Designing an antibody against a phosphotransferase EIIA protein

The target is phosphoenolpyruvate-dependent sugar phosphotransferase system EIIA 2 from Trichococcus, possibly one domain of it: MEHPPTKEELLATLVKKLVEDHCAPDAFLASILEREELGQTKLNNILAIPHPMSLMAFKSVVPVAVIPNGIDWGDGHLVKFVFLFSITKQDYTNTEYIYDLLLELMDQTDKQERILSDPSFEHFMSVIENLTVVSY

The starting antibody Fv, with its heavy and light chains each numbered sequentially: VH: EVQLVESGGGLVQPGGSLRLSCAASGFQLRLTAMHWVRQAPGKGLEWVAVIESDWSRTAYADSVKGRFTISADTSKNTAYLQMNSLRAEDTAVYYCARGSLIPPFPLEYWGQGTLVTVSS VL: DIQMTQSPSSLSASVGDRVTITCRASQDIDYNLAWYQQKPGKAPKLLIYSGDVLYSGVPSRFSGSGSGTDFTLTISSLQPEDFATYYCQQYSSLPYTFGQGTKVEIK

The predicted pose of the binder on its target:
């Protein structure tokens, strides 16, 4: 039985993919960890939104980690959804739709449970796409 | 449309207190950072305080620390600045502003301002 | 605290002139720098963010440049409606701080 990753191990894994895919610079992880030192990026008891100190990404991508067993985000609270914000300077003002998605997920226990029961990417997207279809 | 409307300004004696309100519409205070910025007559802008609503994280300029308290009531979609132990140098127009979104972003939306005058 | 120093404090220029305002931070702020325009009796308006990104609806005659500690706001061809006071602001670390302002007067 493997132990769950630490916050730092998860962030490193997510950023490694972003750097390999040319979405973010080599210095991206250091900036995210620096931001976490200023105060944890936990939104509530279940969701975190790690982000860097500045808008340094080359392509706008929001990797999502779904962790049914949870990860300690720094104060003993276990988060189960991690949205890592890799946003370019140019896209920043166009991110308000992500805000609506986060609020919906935070408030909708049934959707949280559905995603946690089957944390596959396709299932996650089907739950999220139903939210965006309601927004015209 | 995003709108911010300040209220609660007025004339107050030194040592007195006032509570400023910033009513927001067109967005929810959750996941936002609300700021107060003041401008003394004929002077420049001075940042005063911030609250990040979901983290309840606050910060203050040294000139007001210990005297001013920023807060928010998300059910009323309103931010507040409680100002105690007021001094003449606190005389200014007080603006509320939204520095929304993550990561940090500058003050995109501003209210019209409310005047606070501290005078004997 | 990060101090922001603007230069000049004021200037007079004619319609059509190129105007340059500088802002220096007391320590490296990467590009977390904004420029605001404020007209008398009005709240400031955001012009530039992230050092060089033009905010939506701002005329293209405004531009920003710089990173680290030295930043510049340029108005390529001054218009009568550009009479205002301009402020830079760092948002790299709390407390956020403004420059002292640059008043632009039309001759």
């Amino acid at each position: 039985m493997e132990h769950p990753p630490t916050k730092e191990e998860l962030l490193a894994t997510l950023v490694k993919k972003l750097v390999e895919d040319h979405c973010a610079p080599d210095a991206f992880l250091a900036s995210i960890l620096e931001r976490e030192e200023l105060g944890q990026t936990k939104l509530n008891n279940i969701l975190a939104i790690p982000h860097p100190m500045s808008l340094m990404a080359f392509k706008s991508v929001v990797p999502v980690a779904v962790i049914p067993n949870g990860i300690d985000w720094g104060d003993g609270h276990l988060v189960k959804f991690v949205f890592l914000f890799s946003i370019t300077k140019q896209d920043y003002t166009n991110t308000e739709y992500i805000y609506d998605l986060l609020l919906e997920l935070m408030d909708q226990t049934d959707k949280q449970e559905r995603i946690l029961s089957d944390p596959s990417f396709e299932h996650f997207m089907s739950v999220i796409e139903n939210l965006t279809v309601v927004s015209y | 449309e995003v709108q911010l409307v300040e209220s609660g300004g007025g004339l107050v004696q030194p040592g007195g207190s006032l509570r400023l309100s910033c009513a927001a519409s067109g967005f929810q205070l959750r996941l936002t950072a609300m700021h107060w910025v003041r401008q003394a007559p004929g002077k420049g802008l001075e940042w005063v305080a911030v609250i990040e609503s979901d983290w309840s994280r606050t910060a203050y300029a040294d000139s007001v620390k210990g005297r001013f308290t920023i807060s928010a009531d998300t059910s009323k979609n309103t931010a507040y600045l409680q100002m105690n132990s007021l001094r003449a140098e606190d005389t200014a127009v007080y603006y509320c502003a939204r520095g929304s979104l993550i990561p940090p972003f500058p003050l995109e939306y501003w209210g019209q301002g409310t005047l606070v005058t501290v005078s004997s | 605290d990060i101090q922001m120093t603007q230069s000049p404090s004021s200037l007079s220029a004619s319609v059509g002139d190129r105007v340059t305002i500088t802002c220096r931070a007391s320590q490296d702020i990467d590009y977390n720098l904004a420029w605001y325009q404020q007209k008398p009796g009005k709240a400031p308006k955001l012009l530039i963010y992230s050092g060089d990104v033009l905010y939506s609806g701002v005329p293209s005659r405004f531009s920003g440049s710089g990173s680290g500690t030295d930043f510049t706001l340029t108005i390529s061809s001054l218009q009568p409606e550009d009479f205002a006071t301009y402020y830079c602001q760092q948002y790299s670390s709390l407390p956020y701080t403004f420059g002292q302002g640059t008043k632009v007067e039309i001759k």

None of these binders has been made or tested; every structure and binding effect is predicted.

Is predicted binding tighter or looser after heavy L29T and light S50E, with the starting design as our incumbent? Neither, really. Heavy position 29, in CDR-H1, makes no steady target contact as leucine or threonine. In CDR-L2, light Glu50 keeps serine's contact with target Lys89 and adds Leu55, but forms no salt bridge, while light Asp30 loses its hydrogen bond to target Ser54. The incumbent stays.

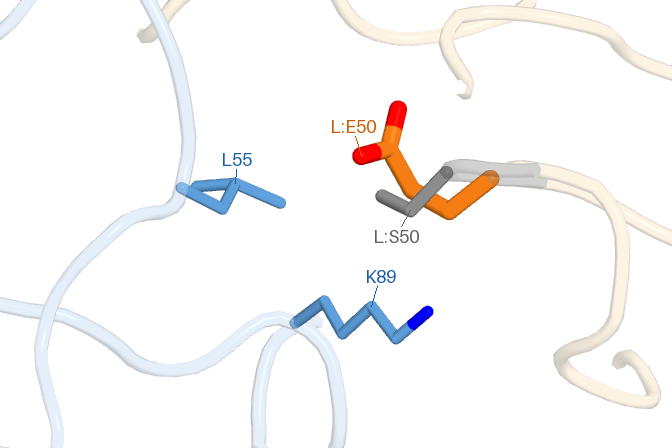
Light S50E beside target Leu55 and Lys89, with the old side chain gray, the new one orange and target residues blue. Throughout, dashed lines are the polar contacts of just the one model drawn; the text follows the consensus of the predictions, so the two can differ.

Are heavy P104F and Y109L, both in CDR-H3, predicted to be deleterious to binding? No, they are neutral. Heavy Pro104 only grazes target His51 and Met53, and phenylalanine finds no lasting contact. Heavy position 109 has none before or after. With little to lose and nothing gained, we keep the incumbent.

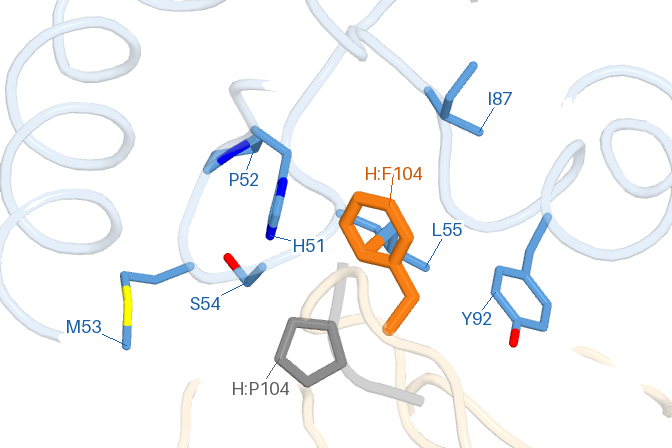
Heavy P104F near target His51, Met53 and Tyr92.

Could you check whether heavy I102Y with light Y31V gives the target a stronger predicted partner? No, an equivalent one, so neither is kept. In CDR-H3, heavy Tyr102 retains isoleucine's packing on target Ile49 and His51, adding Leu43 and a backbone hydrogen bond to Tyr99. But light Val31, in CDR-L1, scarcely reaches target Lys89, where tyrosine rested, and heavy Trp55 lets go of target Thr41, Lys42 and Leu43. Gains and losses may cancel.

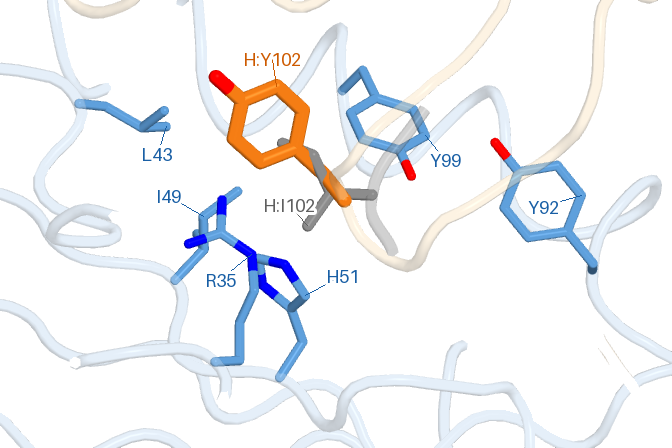
Heavy I102Y among target Leu43, Ile49, His51 and Tyr99.

Do heavy L101V and light Y49Q render the modelled binder less effective? No, equally effective. In CDR-H3, heavy position 101 trades a faint contact with target Tyr99 for a backbone hydrogen bond to His51. In the framework, light Gln49 preserves tyrosine's hydrogen bond to the target Lys89 backbone but loses its packing on Thr93. The incumbent holds.

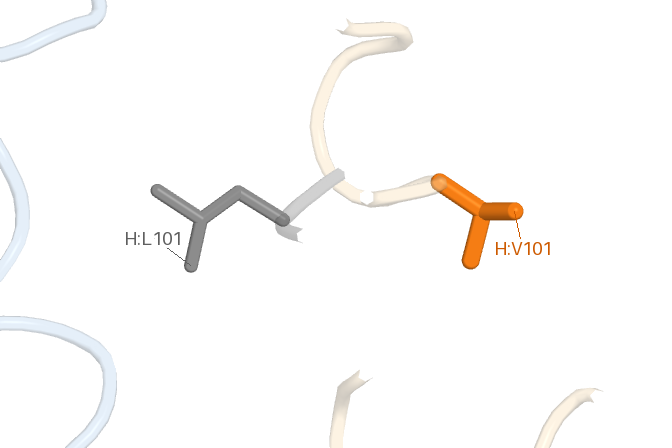
Heavy L101V, with the old binder laid onto the new pose and no target residue close enough to draw.

Plainly, do heavy W55Q and light S50W help or harm predicted binding? They harm it greatly and are discarded. Heavy Trp55, in CDR-H2, lay against target Thr41, Lys42, Leu43 and Ile49, and light Ser50 against Lys89. The candidate cannot be placed on the target with confidence, so we have no new contacts to read. Removing one large ring or crowding in another could be responsible.

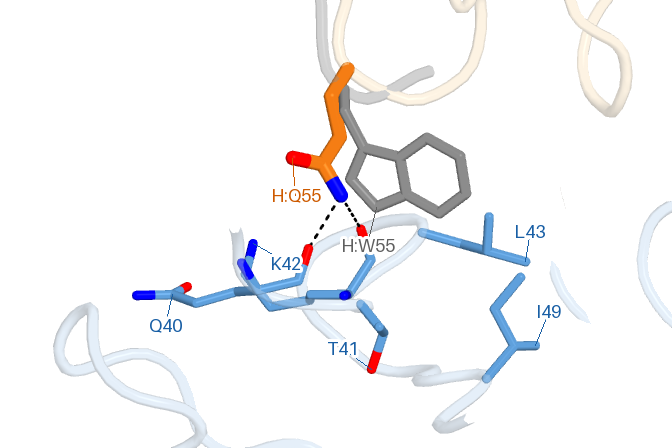
Heavy W55Q with target Thr41, Lys42, Leu43 and Ile49.

Should we expect tighter or looser binding after heavy L31F and F105Y? Looser. In CDR-H1, heavy Phe31 keeps leucine's contacts with target Leu43, Leu102 and Leu103 but exchanges Tyr99 for Met106. In CDR-H3, heavy Tyr105 hydrogen-bonds to target His51, giving up phenylalanine's packing on Tyr92. The rigid ring at 31 may fit poorly, or the new bond may not repay the lost aromatic contact. We drop both.

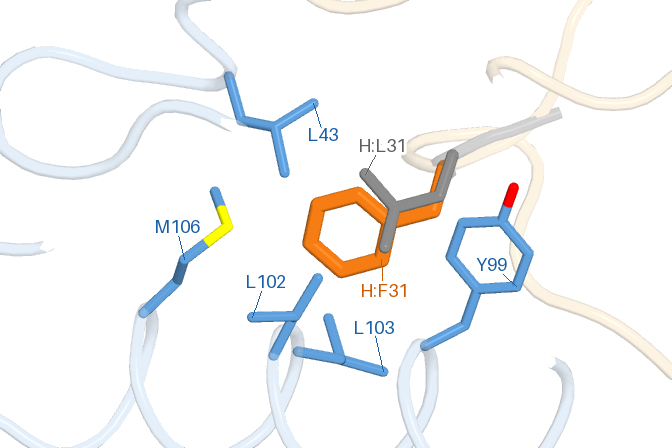
Heavy L31F against target Leu43, Tyr99, Leu102, Leu103 and Met106.

Are heavy S100D and light S50A deleterious in the prediction? No, they are neutral. Heavy Asp100, in CDR-H3, packs against target Tyr92, which serine only brushed. Light Ala50 stays on target Lys89 and adds a backbone hydrogen bond, suggesting the serine hydroxyl is dispensable. The extra contacts bring no clear benefit, and the incumbent remains.

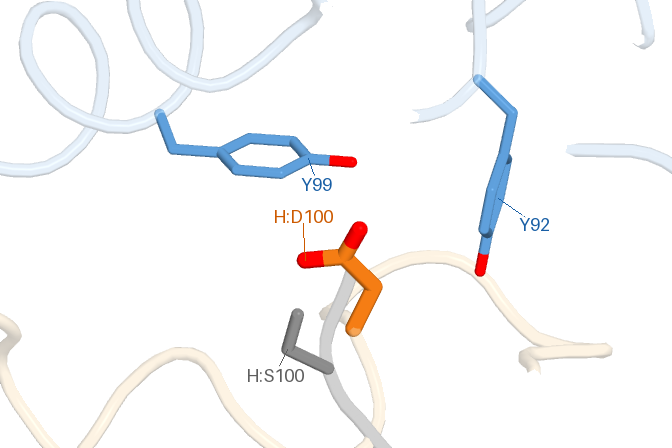
Heavy S100D beside target Tyr92 and Tyr99.

Would heavy L31V with P103Q give the target a stronger predicted partner? Yes, a stronger partner. Heavy Val31 touches target Leu103 and Met106, where leucine reached Leu43, Tyr99, Leu102 and Leu103. In CDR-H3, heavy Pro103 packed on target His51 and Leu55; Gln103 instead makes backbone hydrogen bonds to Arg35 and His51. Heavy Trp55 loses its hold on target Thr41, Lys42 and Leu43. Replacing proline frees a backbone NH and may let the loop settle better, though neither mutation is tried alone. This candidate becomes the incumbent.

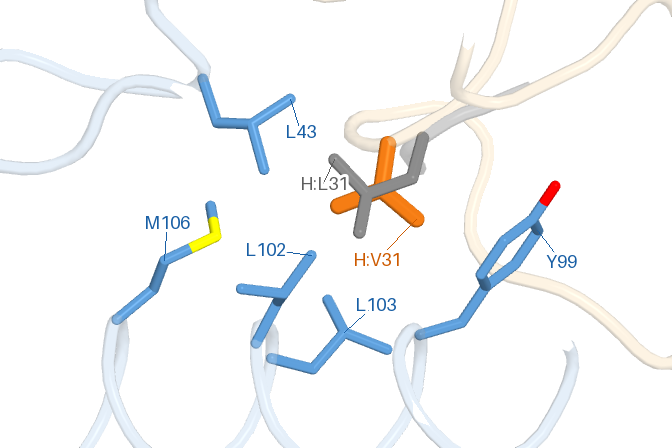
Heavy L31V with target Leu43, Tyr99, Leu102, Leu103 and Met106.

Do heavy E52K and light Y49M make the binder less effective in the model? Yes, less effective. In the incumbent, heavy Glu52 of CDR-H2 forms a salt bridge with target Arg35; lysine reverses the charge and merely skims Leu43. Light Met49 still packs on target Tyr92 but cannot supply tyrosine's hydrogen bond to the Lys89 backbone. Either lost polar contact could matter, and neither mutation is kept.

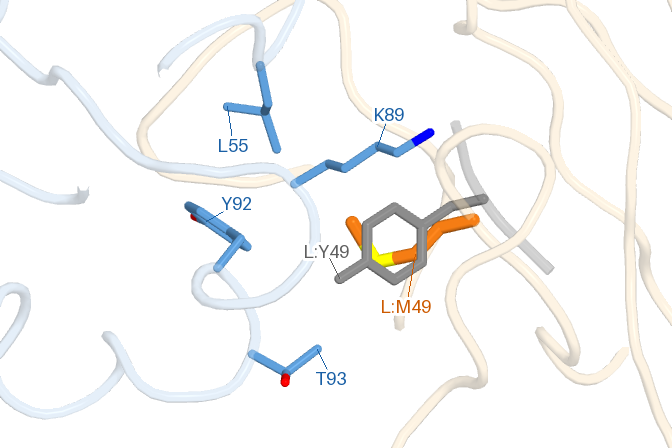
Light Y49M near target Lys89, Tyr92 and Thr93.

Tell me, do heavy R98Y and E108V help or harm computed binding? They harm it. At one end of CDR-H3, heavy Arg98 pairs with target Glu96, whereas tyrosine just grazes Tyr99. At the other, heavy Glu108 packs on and hydrogen-bonds to target Tyr92, which valine hardly reaches. Heavy Ser100 loses its bond to that tyrosine too. This helix seems to want polar partners, so the incumbent stands.

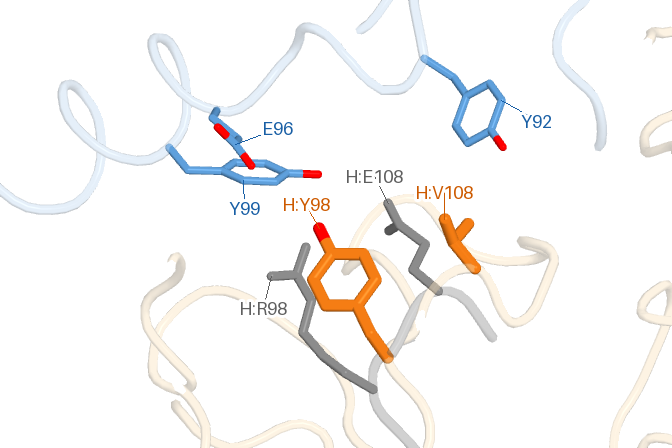
Heavy E108V and R98Y facing target Tyr92, Glu96 and Tyr99.

Is modelled binding tighter or looser after light N32H and S50D? Far looser, and both are set aside. In CDR-L1, light His32 packs on target Ser54, where asparagine lightly touched Met53 and Ser54. Light Asp50 keeps the contact with target Lys89 and adds a backbone hydrogen bond. Meanwhile heavy Val31 leaves target Met106, and heavy Leu101 leaves Tyr99. The local contacts don't explain so large a drop; the binder may be sitting differently.

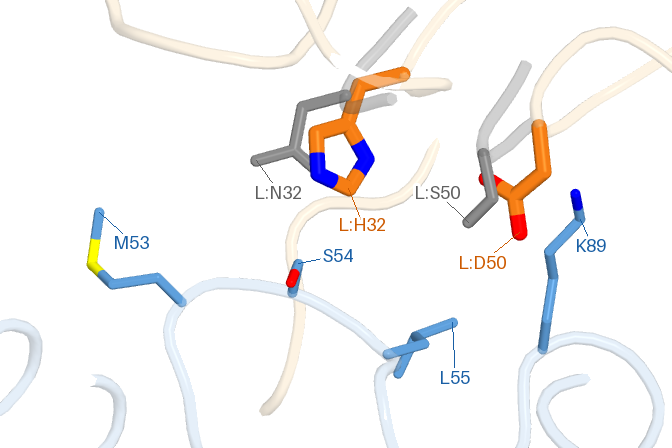
Light S50D and N32H with target Met53, Ser54, Leu55 and Lys89.

Do we expect heavy P104L and light Y31V to be deleterious? Yes, deleterious. Heavy Pro104 now packs on target Met53, while light Tyr31 lies against Ser54 and Lys89 and hydrogen-bonds to the Leu55 backbone. Neither replacement holds a steady contact. Both positions were changed in earlier neutral candidates, but they touched less of the target then, so there may now be more to lose. The incumbent stays.

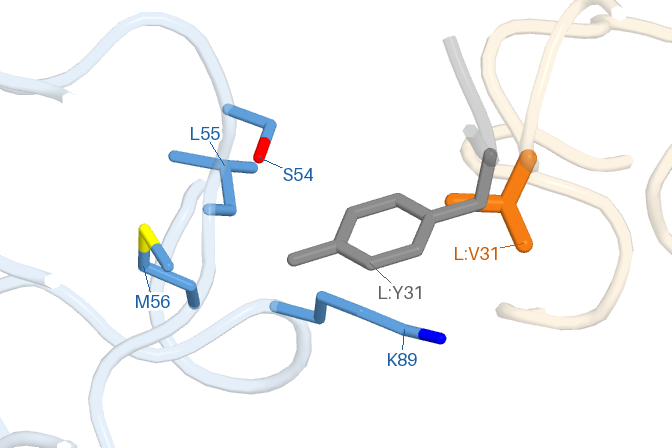
Light Y31V near target Ser54, Leu55, Met56 and Lys89.

Can you check whether light D52Q with V53S offers the target a stronger predicted partner? No, a weaker one. In CDR-L2, light Asp52 pairs with the charge of target Lys89 while light Val53 packs against it. Glutamine and serine make only glancing contact, and the bridge from heavy Glu52 to target Arg35 also goes. A lysine has a charged tip and a greasy stem, and serving both probably helps. We keep the originals.

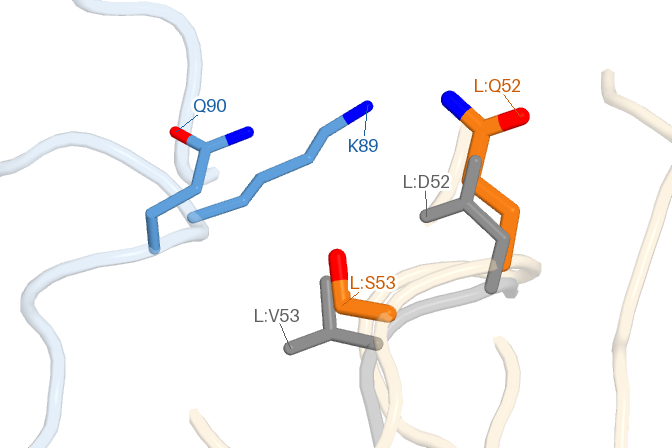
Light V53S and D52Q beside target Lys89 and Gln90.

Do heavy L101Y and light D52N leave the binder less effective by prediction? No, equally effective. Heavy Leu101 now nestles among target Leu43, Ile49, Phe85, Tyr99 and Leu102. Tyrosine keeps the first two and turns toward the neighbouring loop, hydrogen-bonding to the target Gln40 and Lys42 backbones. Light Asn52 replaces the salt bridge to target Lys89 with a hydrogen bond. Each new residue may compensate for what it gives up, but the incumbent is not displaced.

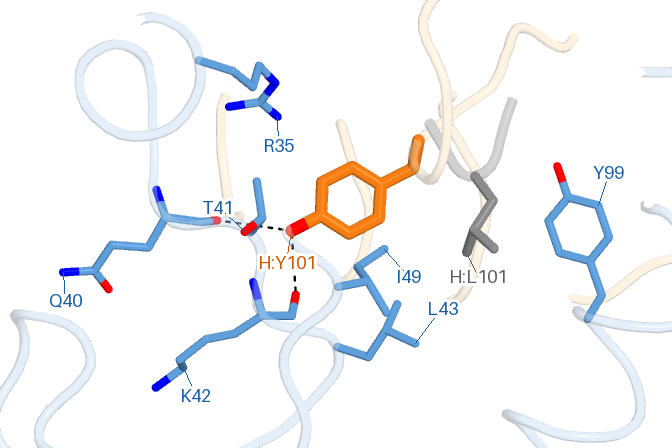
Heavy L101Y with target Gln40, Lys42, Leu43, Ile49 and Tyr99.

Put simply, are heavy S100I and light S56Y predicted to help or harm? Harm. Heavy Ile100 packs on target Tyr92 and Tyr99 but has no hydroxyl to make serine's hydrogen bond to Tyr92. In CDR-L2, light Ser56 brushed target Thr93, and tyrosine finds no stable partner. The added packing may not repay the lost bond, and neither mutation goes forward.

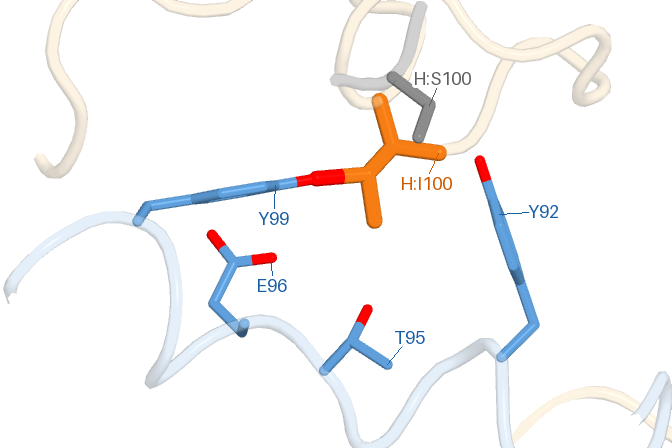
Heavy S100I near target Tyr92, Glu96 and Tyr99.

Tighter or looser predicted binding after heavy W55K and light Y55W? Tighter. Heavy Trp55 has no steady target contact in the incumbent, and neither does lysine. In CDR-L2, light Tyr55 barely reached target Thr93, while the broader tryptophan packs on both Tyr92 and Thr93. That is the likelier source of the gain, although we cannot separate the two. Both join the incumbent.

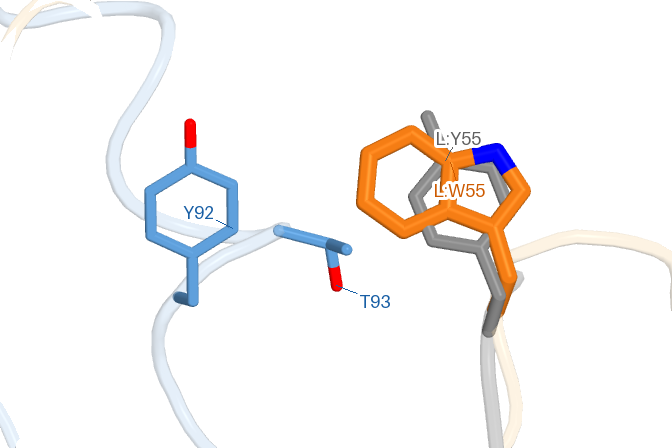
Light Y55W against target Tyr92 and Thr93.

Are heavy S100R and light N32Y deleterious to computed binding? Yes, severely, and both are dropped. Heavy Arg100 replaces serine's bond to target Tyr92 with one to its backbone and a salt bridge to Glu96. Light Tyr32 turns asparagine's faint contacts into packing on target Ser54 and a hydrogen bond to the Met53 backbone. Yet heavy Leu101 comes away from target Leu43 and Tyr99, and heavy Ile102 from Tyr92. The added bulk may dislodge CDR-H3, costing more than the new bonds return.

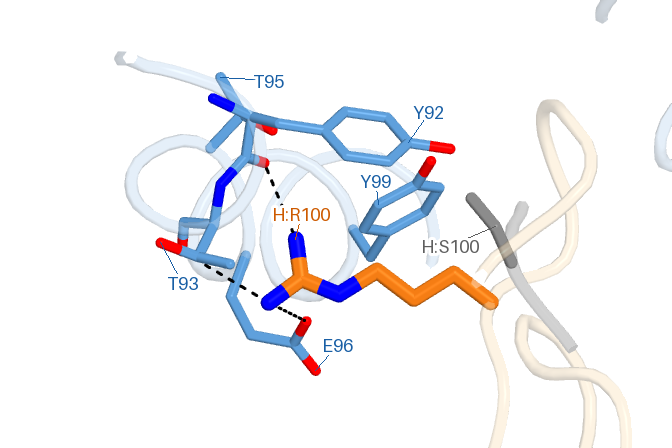
Heavy S100R among target Tyr92, Thr93, Glu96 and Tyr99.

The best design carries heavy L31V, W55K and P103Q with light Y55W. It is predicted to bind far better than the start, with a confidently modelled interface: VH: EVQLVESGGGLVQPGGSLRLSCAASGFQLRVTAMHWVRQAPGKGLEWVAVIESDKSRTAYADSVKGRFTISADTSKNTAYLQMNSLRAEDTAVYYCARGSLIQPFPLEYWGQGTLVTVSS VL: DIQMTQSPSSLSASVGDRVTITCRASQDIDYNLAWYQQKPGKAPKLLIYSGDVLWSGVPSRFSGSGSGTDFTLTISSLQPEDFATYYCQQYSSLPYTFGQGTKVEIK

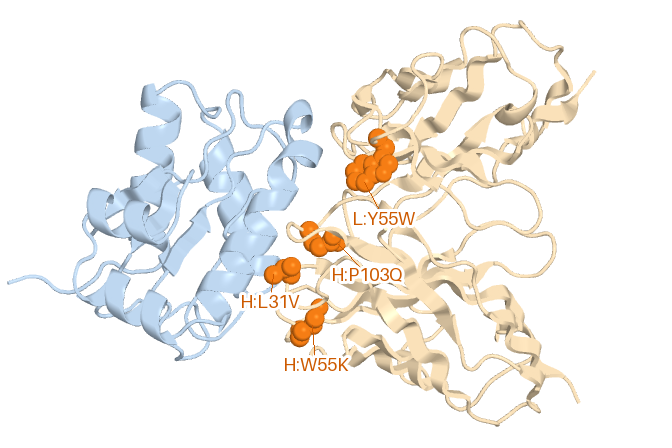
The final complex, with the target pale blue, the binder pale orange and side chains that differ from the start as orange spheres.

So what does this target want? The predictions favor hydrophobic side chains at heavy 101 and 102, covering target Leu43, Ile49, Phe85, Tyr99 and Leu102, and a compact one at heavy 31 against Leu103 and Met106. They favor a backbone free to hydrogen-bond at heavy 103, near target Arg35 and His51. Around target Tyr92, they favor aromatic rings at heavy 105 and light 49 and 55, with hydrogen bonds from heavy Ser100 and Glu108.

The favored design also meets the target's charges: heavy Arg30 pairs with Asp107, heavy Arg98 with Glu96, and light Asp52 with Lys89, where a hydrogen-bonding asparagine may suffice. Light Tyr31 and Val53 pack around that lysine.

The predictions argue against stripping these polar contacts, reversing the charge at heavy 52, or putting bulk at heavy 100 and light 32 and 50. Since every mutation came in a pair, those cautions are inferences, but several candidates show that new contacts need not improve predicted binding when others are lost.